Interviewer: The target is a YbaB/EbfC family nucleoid-associated protein from unclassified Candidatus Peregrinibacteria. The site spans helical stretches and a short, acidic loop, and the binder is a nanobody, numbered sequentially along its chain.

Target sequence: MSVHMGLFDKAKNVYSIQKQAKAIKNELKKIHIEAESDGMKITMSGEQDFIECALTDELWTELTSSPYGKKKLGELFVKVAQKAVKKAQEIGSAKMKNIWGQLGG

Starting nanobody: QVQLQESGGGLVEAGGSLRLSCLGSGLTFRNGFMGWFRQAPGKEREFVASIDLYDGDINYADSVKGRFTISRDNAKNTVYLQMSSLKPEDTAVYYCAGLLVKDLFVWGQGTQVTVSS

In silico complex, binder last:
Amino acid sequence: MSVHMGLFDKAKNVYSIQKQAKAIKNELKKIHIEAESDGMKITMSGEQDFIECALTDELWTELTSSPYGKKKLGELFVKVAQKAVKKAQEIGSAKMKNIWGQLGG
Amino acid sequence: QVQLQESGGGLVEAGGSLRLSCLGSGLTFRNGFMGWFRQAPGKEREFVASIDLYDGDINYADSVKGRFTISRDNAKNTVYLQMSSLKPEDTAVYYCAGLLVKDLFVWGQGTQVTVSS
Repeated sequence: MSVHMGLFDKAKNVYSIQKQAKAIKNELKKIHIEAESDGMKITMSGEQDFIECALTDELWTELTSSPYGKKKLGELFVKVAQKAVKKAQEIGSAKMKNIWGQLGG
Repeated sequence: QVQLQESGGGLVEAGGSLRLSCLGSGLTFRNGFMGWFRQAPGKEREFVASIDLYDGDINYADSVKGRFTISRDNAKNTVYLQMSSLKPEDTAVYYCAGLLVKDLFVWGQGTQVTVSS
């Protein structure tokens, strides 16, 4: 099944790509990515929507018993959120790369 | 909602150069693919060039390798196609396209490039 896909197949390929992209978008909505560090866990969808941020009891006790707890909380959120975003971007990029290649790129 | 808008098309003599721009409104150029396609009269739309917004990987159609250069400016949400050594067979409507995680497959309106011999 090779190089005999001509002009007729190119038009079909574009339509197929649009359909596949919609399917991947729906799939990414259902994927939950978790990132965790130091007792904080952030859950994010494959479309990079934040779903939840959870703290363990141990982390909460540490934060509320320190004069630097507010600063630590903020720094930890940024760290864990960046990990979640990176994971979501990697998953999304990998899925889209396969589809984009079908367009010749 | 992402919208793509091309500009920079026009009439140019063979051997000349043009730079096309594709402005993306409402998007962050961080994830997905952007590229250029073209459609000559009576022909199917064909791939010209693309850039992977995540890792920067660039690809060209064989017919334009060495003559066209795709690039991007994330601060301006713009992708460029620098066209050099233009030939009459490069005459076409050039379309910007994106395959973006949140916005699916998006096309621009097109910009006419006409290369006279």

How do they meet?

Designer: Every structure and binding outcome here is a computed prediction, not a measurement. The binder's Phe33, Phe37 and Leu99 gather around target Trp100, while its Asp55 and Lys102 form salt bridges with target Lys97 and Asp49, respectively.

Interviewer: Taking that as the working design, what does the CDR3 mutation K102R do?

Designer: Predicted affinity is about the same. Arginine, also positive, keeps the bridge to target Asp49 and the hydrogen bond to the Glu47 backbone, though the bond to Lys25 goes. Lysine stays.

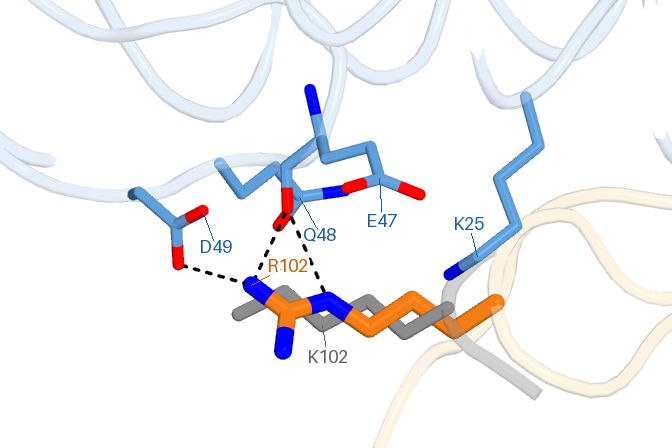
K102R, old side chain gray and new orange, with target Lys25, Glu47 and Asp49 in blue. Throughout, dashed lines are the polar contacts of just the one model drawn; only those that persist from model to model count as bonds in the text.

Interviewer: What about N31T, Y54M and A97S?

Designer: That candidate is a poorer predicted binder. Binder Asn31 and Tyr54 normally rest against the target helix around Gln89. Losing the aromatic ring may matter, but there is no reliable pose to inspect.

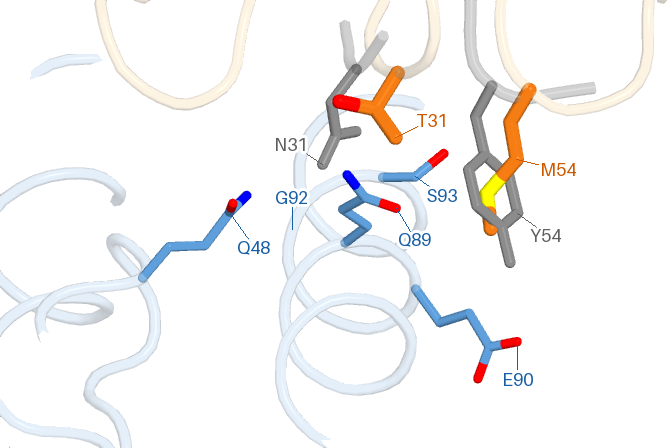
Y54M and N31T beside target Gln89, Glu90 and Ser93.

Interviewer: And D103E with F105H?

Designer: The predicted effect is neutral. Neither acid at 103 holds a steady contact, while histidine stays against target Gln18 and trades Leu103 for Ile17.

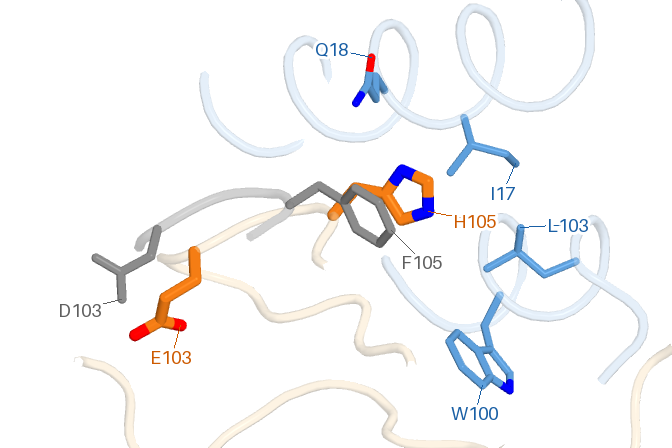
F105H and D103E with target Ile17, Gln18 and Leu103.

Interviewer: How do N31L and K102Y fare?

Designer: They come out level in the prediction. Leucine still meets target Gln89, but tyrosine gives up the Asp49 salt bridge. The pose shifts and binder Asp57 pairs with target Lys97, possibly compensating.

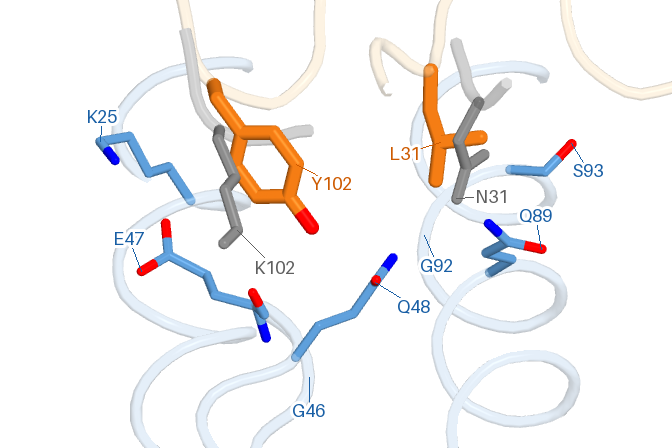
K102Y and N31L with target Glu47, Gln48 and Gln89.

Interviewer: G98F, L99P and F105G?

Designer: This candidate is predicted to bind more weakly, and its placement is uncertain. Proline and glycine may disturb CDR3 while removing side chains that cover target Met96, Trp100 and Leu103.

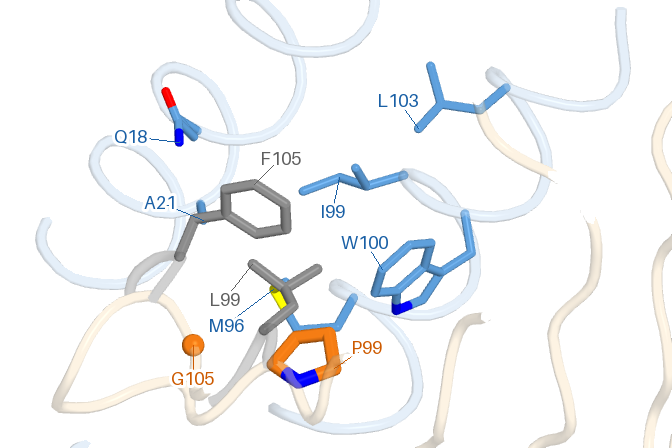
L99P and F105G near target Gln18, Met96 and Trp100.

Interviewer: What happens with R30Y, M34E and G98I?

Designer: Predicted binding hardly changes. These positions at most graze the target, before or after, and contacts elsewhere are both gained and lost. The starting sequence remains the working design.

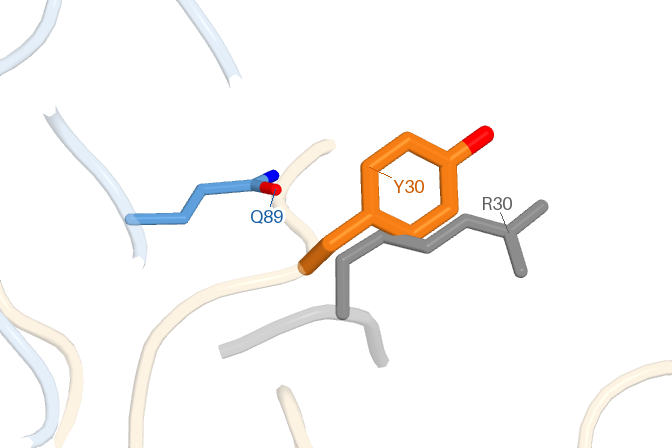
R30Y beside target Gln89.

Interviewer: And L99Y alone?

Designer: It ties in the prediction and is set aside. Tyrosine leaves target Ile99 and Trp100 for Ala21 and Lys25, bonding to the latter's backbone, while binder Ser50 loses its bond to Trp100. The exchanges may cancel.

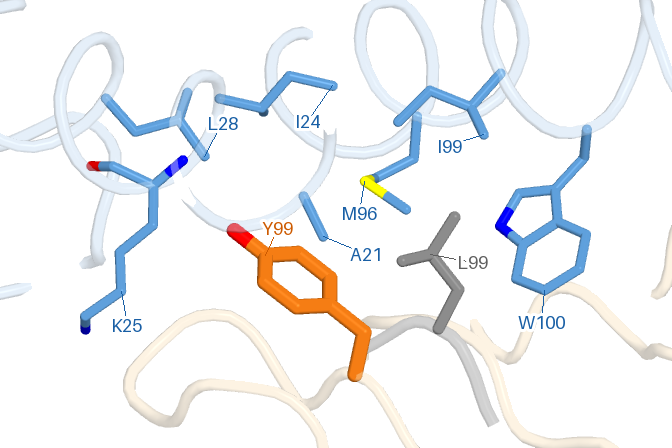
L99Y among target Ala21, Lys25, Met96 and Trp100.

Interviewer: What about F33Q with L99W?

Designer: Predicted affinity is far higher, and both enter the working design. Binder Gln33 lies against target Met96 and Trp100 as phenylalanine does, but its amide adds hydrogen bonds to Trp100 and the Met96 backbone. The binder's broad Trp99 ring reaches target Ile17 and Ala21 while retaining Trp100, which tyrosine does not retain. Framework Phe37 moves onto target Val14 and Ile17. Either mutation, or their combination, could explain the gain.

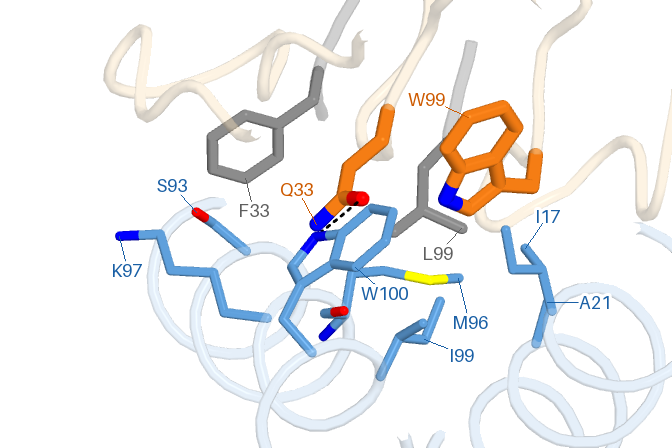
L99W and F33Q with target Ile17, Ala21, Met96 and Trp100.

Interviewer: Y54A, D55E and L104I?

Designer: They come out far behind in the prediction, without a trustworthy pose. Alanine cannot replace Tyr54's ring or its hydrogen bond to target Glu90. The other mutations may also upset the bridge to target Lys97 and the packing near Ala21.

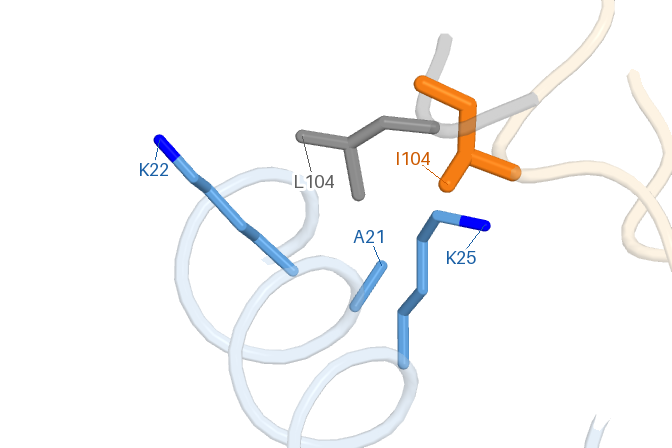
L104I beside target Ala21, Lys22 and Lys25.

Interviewer: How about I58T, V101I and L104D?

Designer: This is a better predicted binder, so all three carry forward. The larger Ile101 leaves target Leu28, keeps Glu47 and adds Gln48, Gly92 and Met96, plausibly filling space between loop and helix. Binder Asp57 also gains a bridge to target Lys97. Asp104 gives up most of leucine's packing and position 58 has no steady contact, but their separate effects are unknown.

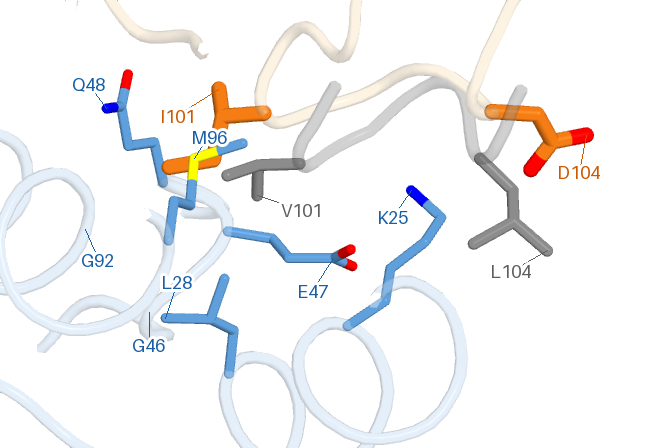
V101I and L104D with target Lys25, Glu47, Gly92 and Met96.

Interviewer: What do D103N and F105K do?

Designer: The predicted effect is strongly negative, and no dependable pose emerges. Lysine replaces a ring resting on target Gln18, and both mutations make CDR3 more positive, which may suit the lysine-rich target helix poorly.

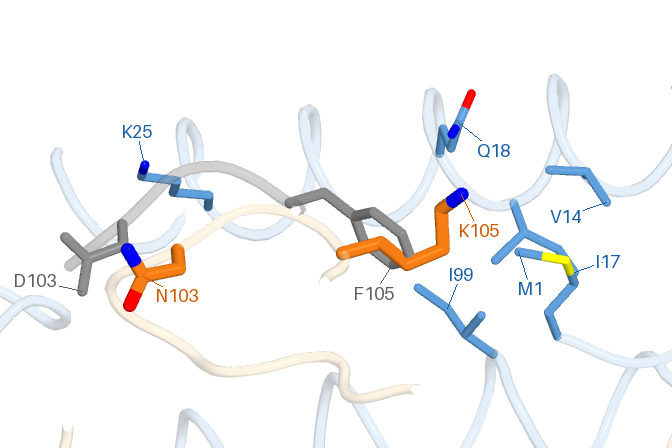
F105K and D103N near target Ile17, Gln18 and Lys25.

Interviewer: And W99I with D103W?

Designer: Predicted affinity is lower. Binder Trp103 spreads across target Lys25, Leu28 and Met96, among others, where aspartate only brushes Lys25. Yet the pose shifts, position 99 leaves target Ala21, and binder Asp52 loses its bond to target Ser93. The added surface apparently fails to repay the disruption.

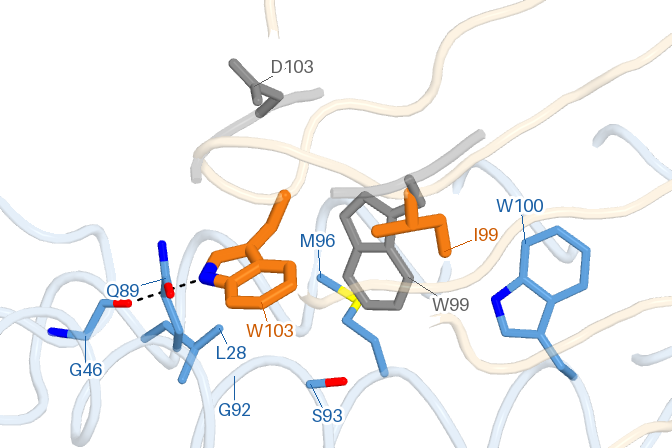
D103W and W99I near target Leu28, Met96 and Trp100, with the old binder laid onto the new pose.

Interviewer: R30N, G32R and K102W?

Designer: That gives a far poorer predicted binder, with no clear placement. Tryptophan cannot form a salt bridge with target Asp49, but the K102Y candidate tolerates that loss, so crowding at binder position 32 or 102 may matter more.

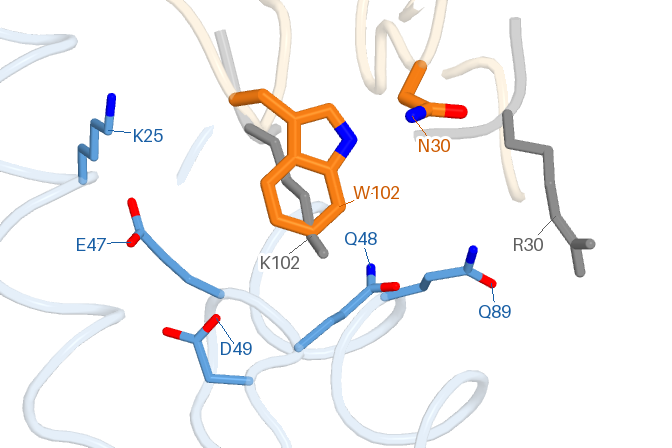
K102W and R30N with target Gln48, Asp49 and Gln89.

Interviewer: What about Q33M, D52N and L100M?

Designer: The candidate is predicted to bind much more weakly. Met33 preserves packing but loses the hydrogen bond to target Trp100. Asn52 still bonds to target Ser93, but drops the negative charge and the contact with Lys97. Binder position 100 hardly engages either way, so the polar losses seem likelier causes.

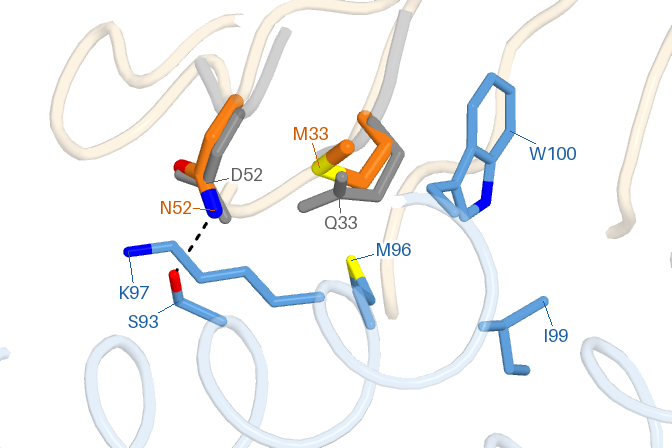
Q33M and D52N with target Ser93, Lys97 and Trp100.

Interviewer: And D52S with D57W?

Designer: Predicted affinity is much lower. Serine barely reaches target Ser93, and tryptophan lies against Lys97 and Gly101 but cannot keep the salt bridge. Removing two acids beside that lysine probably hurts, as may the lost bond from binder Gln33 to target Trp100.

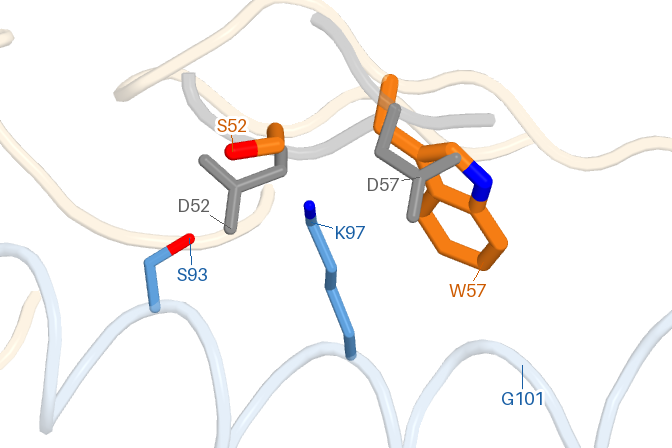
D57W and D52S with target Ser93, Lys97 and Gly101.

Interviewer: What does F105E do?

Designer: It comes out ahead in the prediction and joins the working design. Phenylalanine simply rests on target Gln18, whereas glutamate also hydrogen-bonds to it. This mutation stands alone, so it earns the credit, probably through a better polar match.

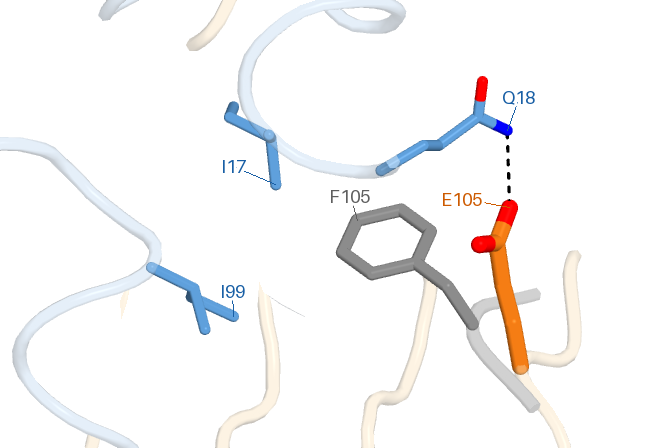
F105E beside target Ile17, Gln18 and Ile99.

Interviewer: G35F, D52W and I101Q?

Designer: They fall far behind in the prediction, and the pose is unresolved. Two bulky rings arrive near target Trp100 and Ser93, and a polar amide replaces the isoleucine against Met96. Any of these could spoil the fit.

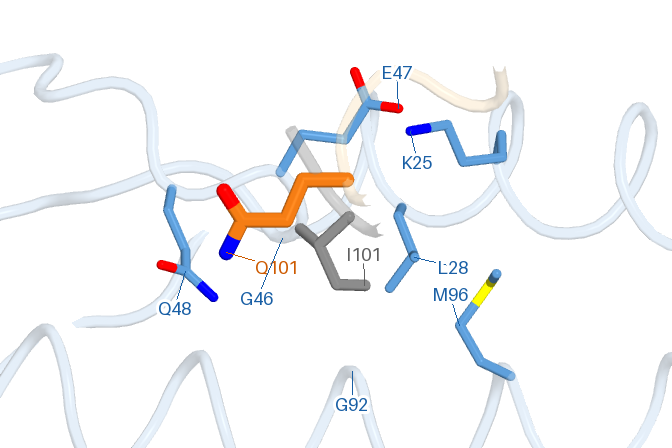
I101Q near target Glu47, Gly92 and Met96, with the variant laid onto the earlier design's pose.

Interviewer: Which design is best overall?

Designer: The one carrying F33Q, I58T, L99W, V101I, L104D and F105E, which is predicted to bind far more tightly than the start, with a confidently modelled interface.

Its sequence: QVQLQESGGGLVEAGGSLRLSCLGSGLTFRNGQMGWFRQAPGKEREFVASIDLYDGDTNYADSVKGRFTISRDNAKNTVYLQMSSLKPEDTAVYYCAGWLIKDDEVWGQGTQVTVSS

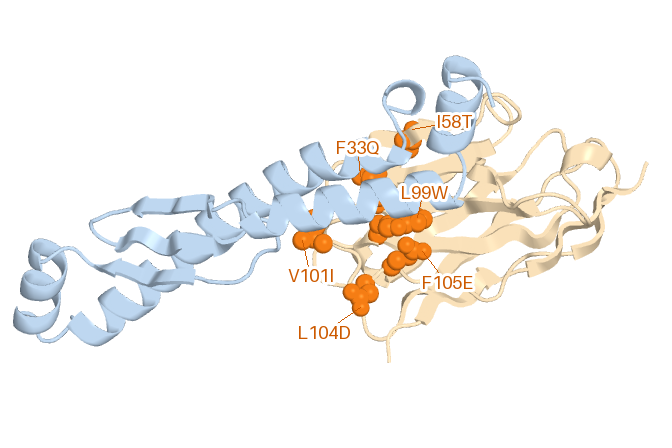
The final complex, target pale blue and binder pale orange, with side chains that differ from the start as orange spheres.

Interviewer: So what does this target want from a binder?

Designer: The predictions favor hydrophobic packing bordered by matched polar groups. Tryptophan at binder position 99 covers target Ile17, Ala21, Ile99 and Trp100, while isoleucine at 101 fits between the target's loop and Met96. Glutamine at 33 and glutamate at 105 supply hydrogen bonds to target Trp100 and Gln18, respectively. In CDR2, aspartates at 52, 55 and 57 surround target Lys97, and Tyr54 lies along the same helix. Lysine or arginine at 102 can pair with target Asp49.

The predictions disfavor stripping those CDR2 acids or the neighboring ring, putting positive charge at 105, placing proline at 99, and crowding the binder's glycines at 32 and 35. Those warnings all come from combined mutations, so each is an inference.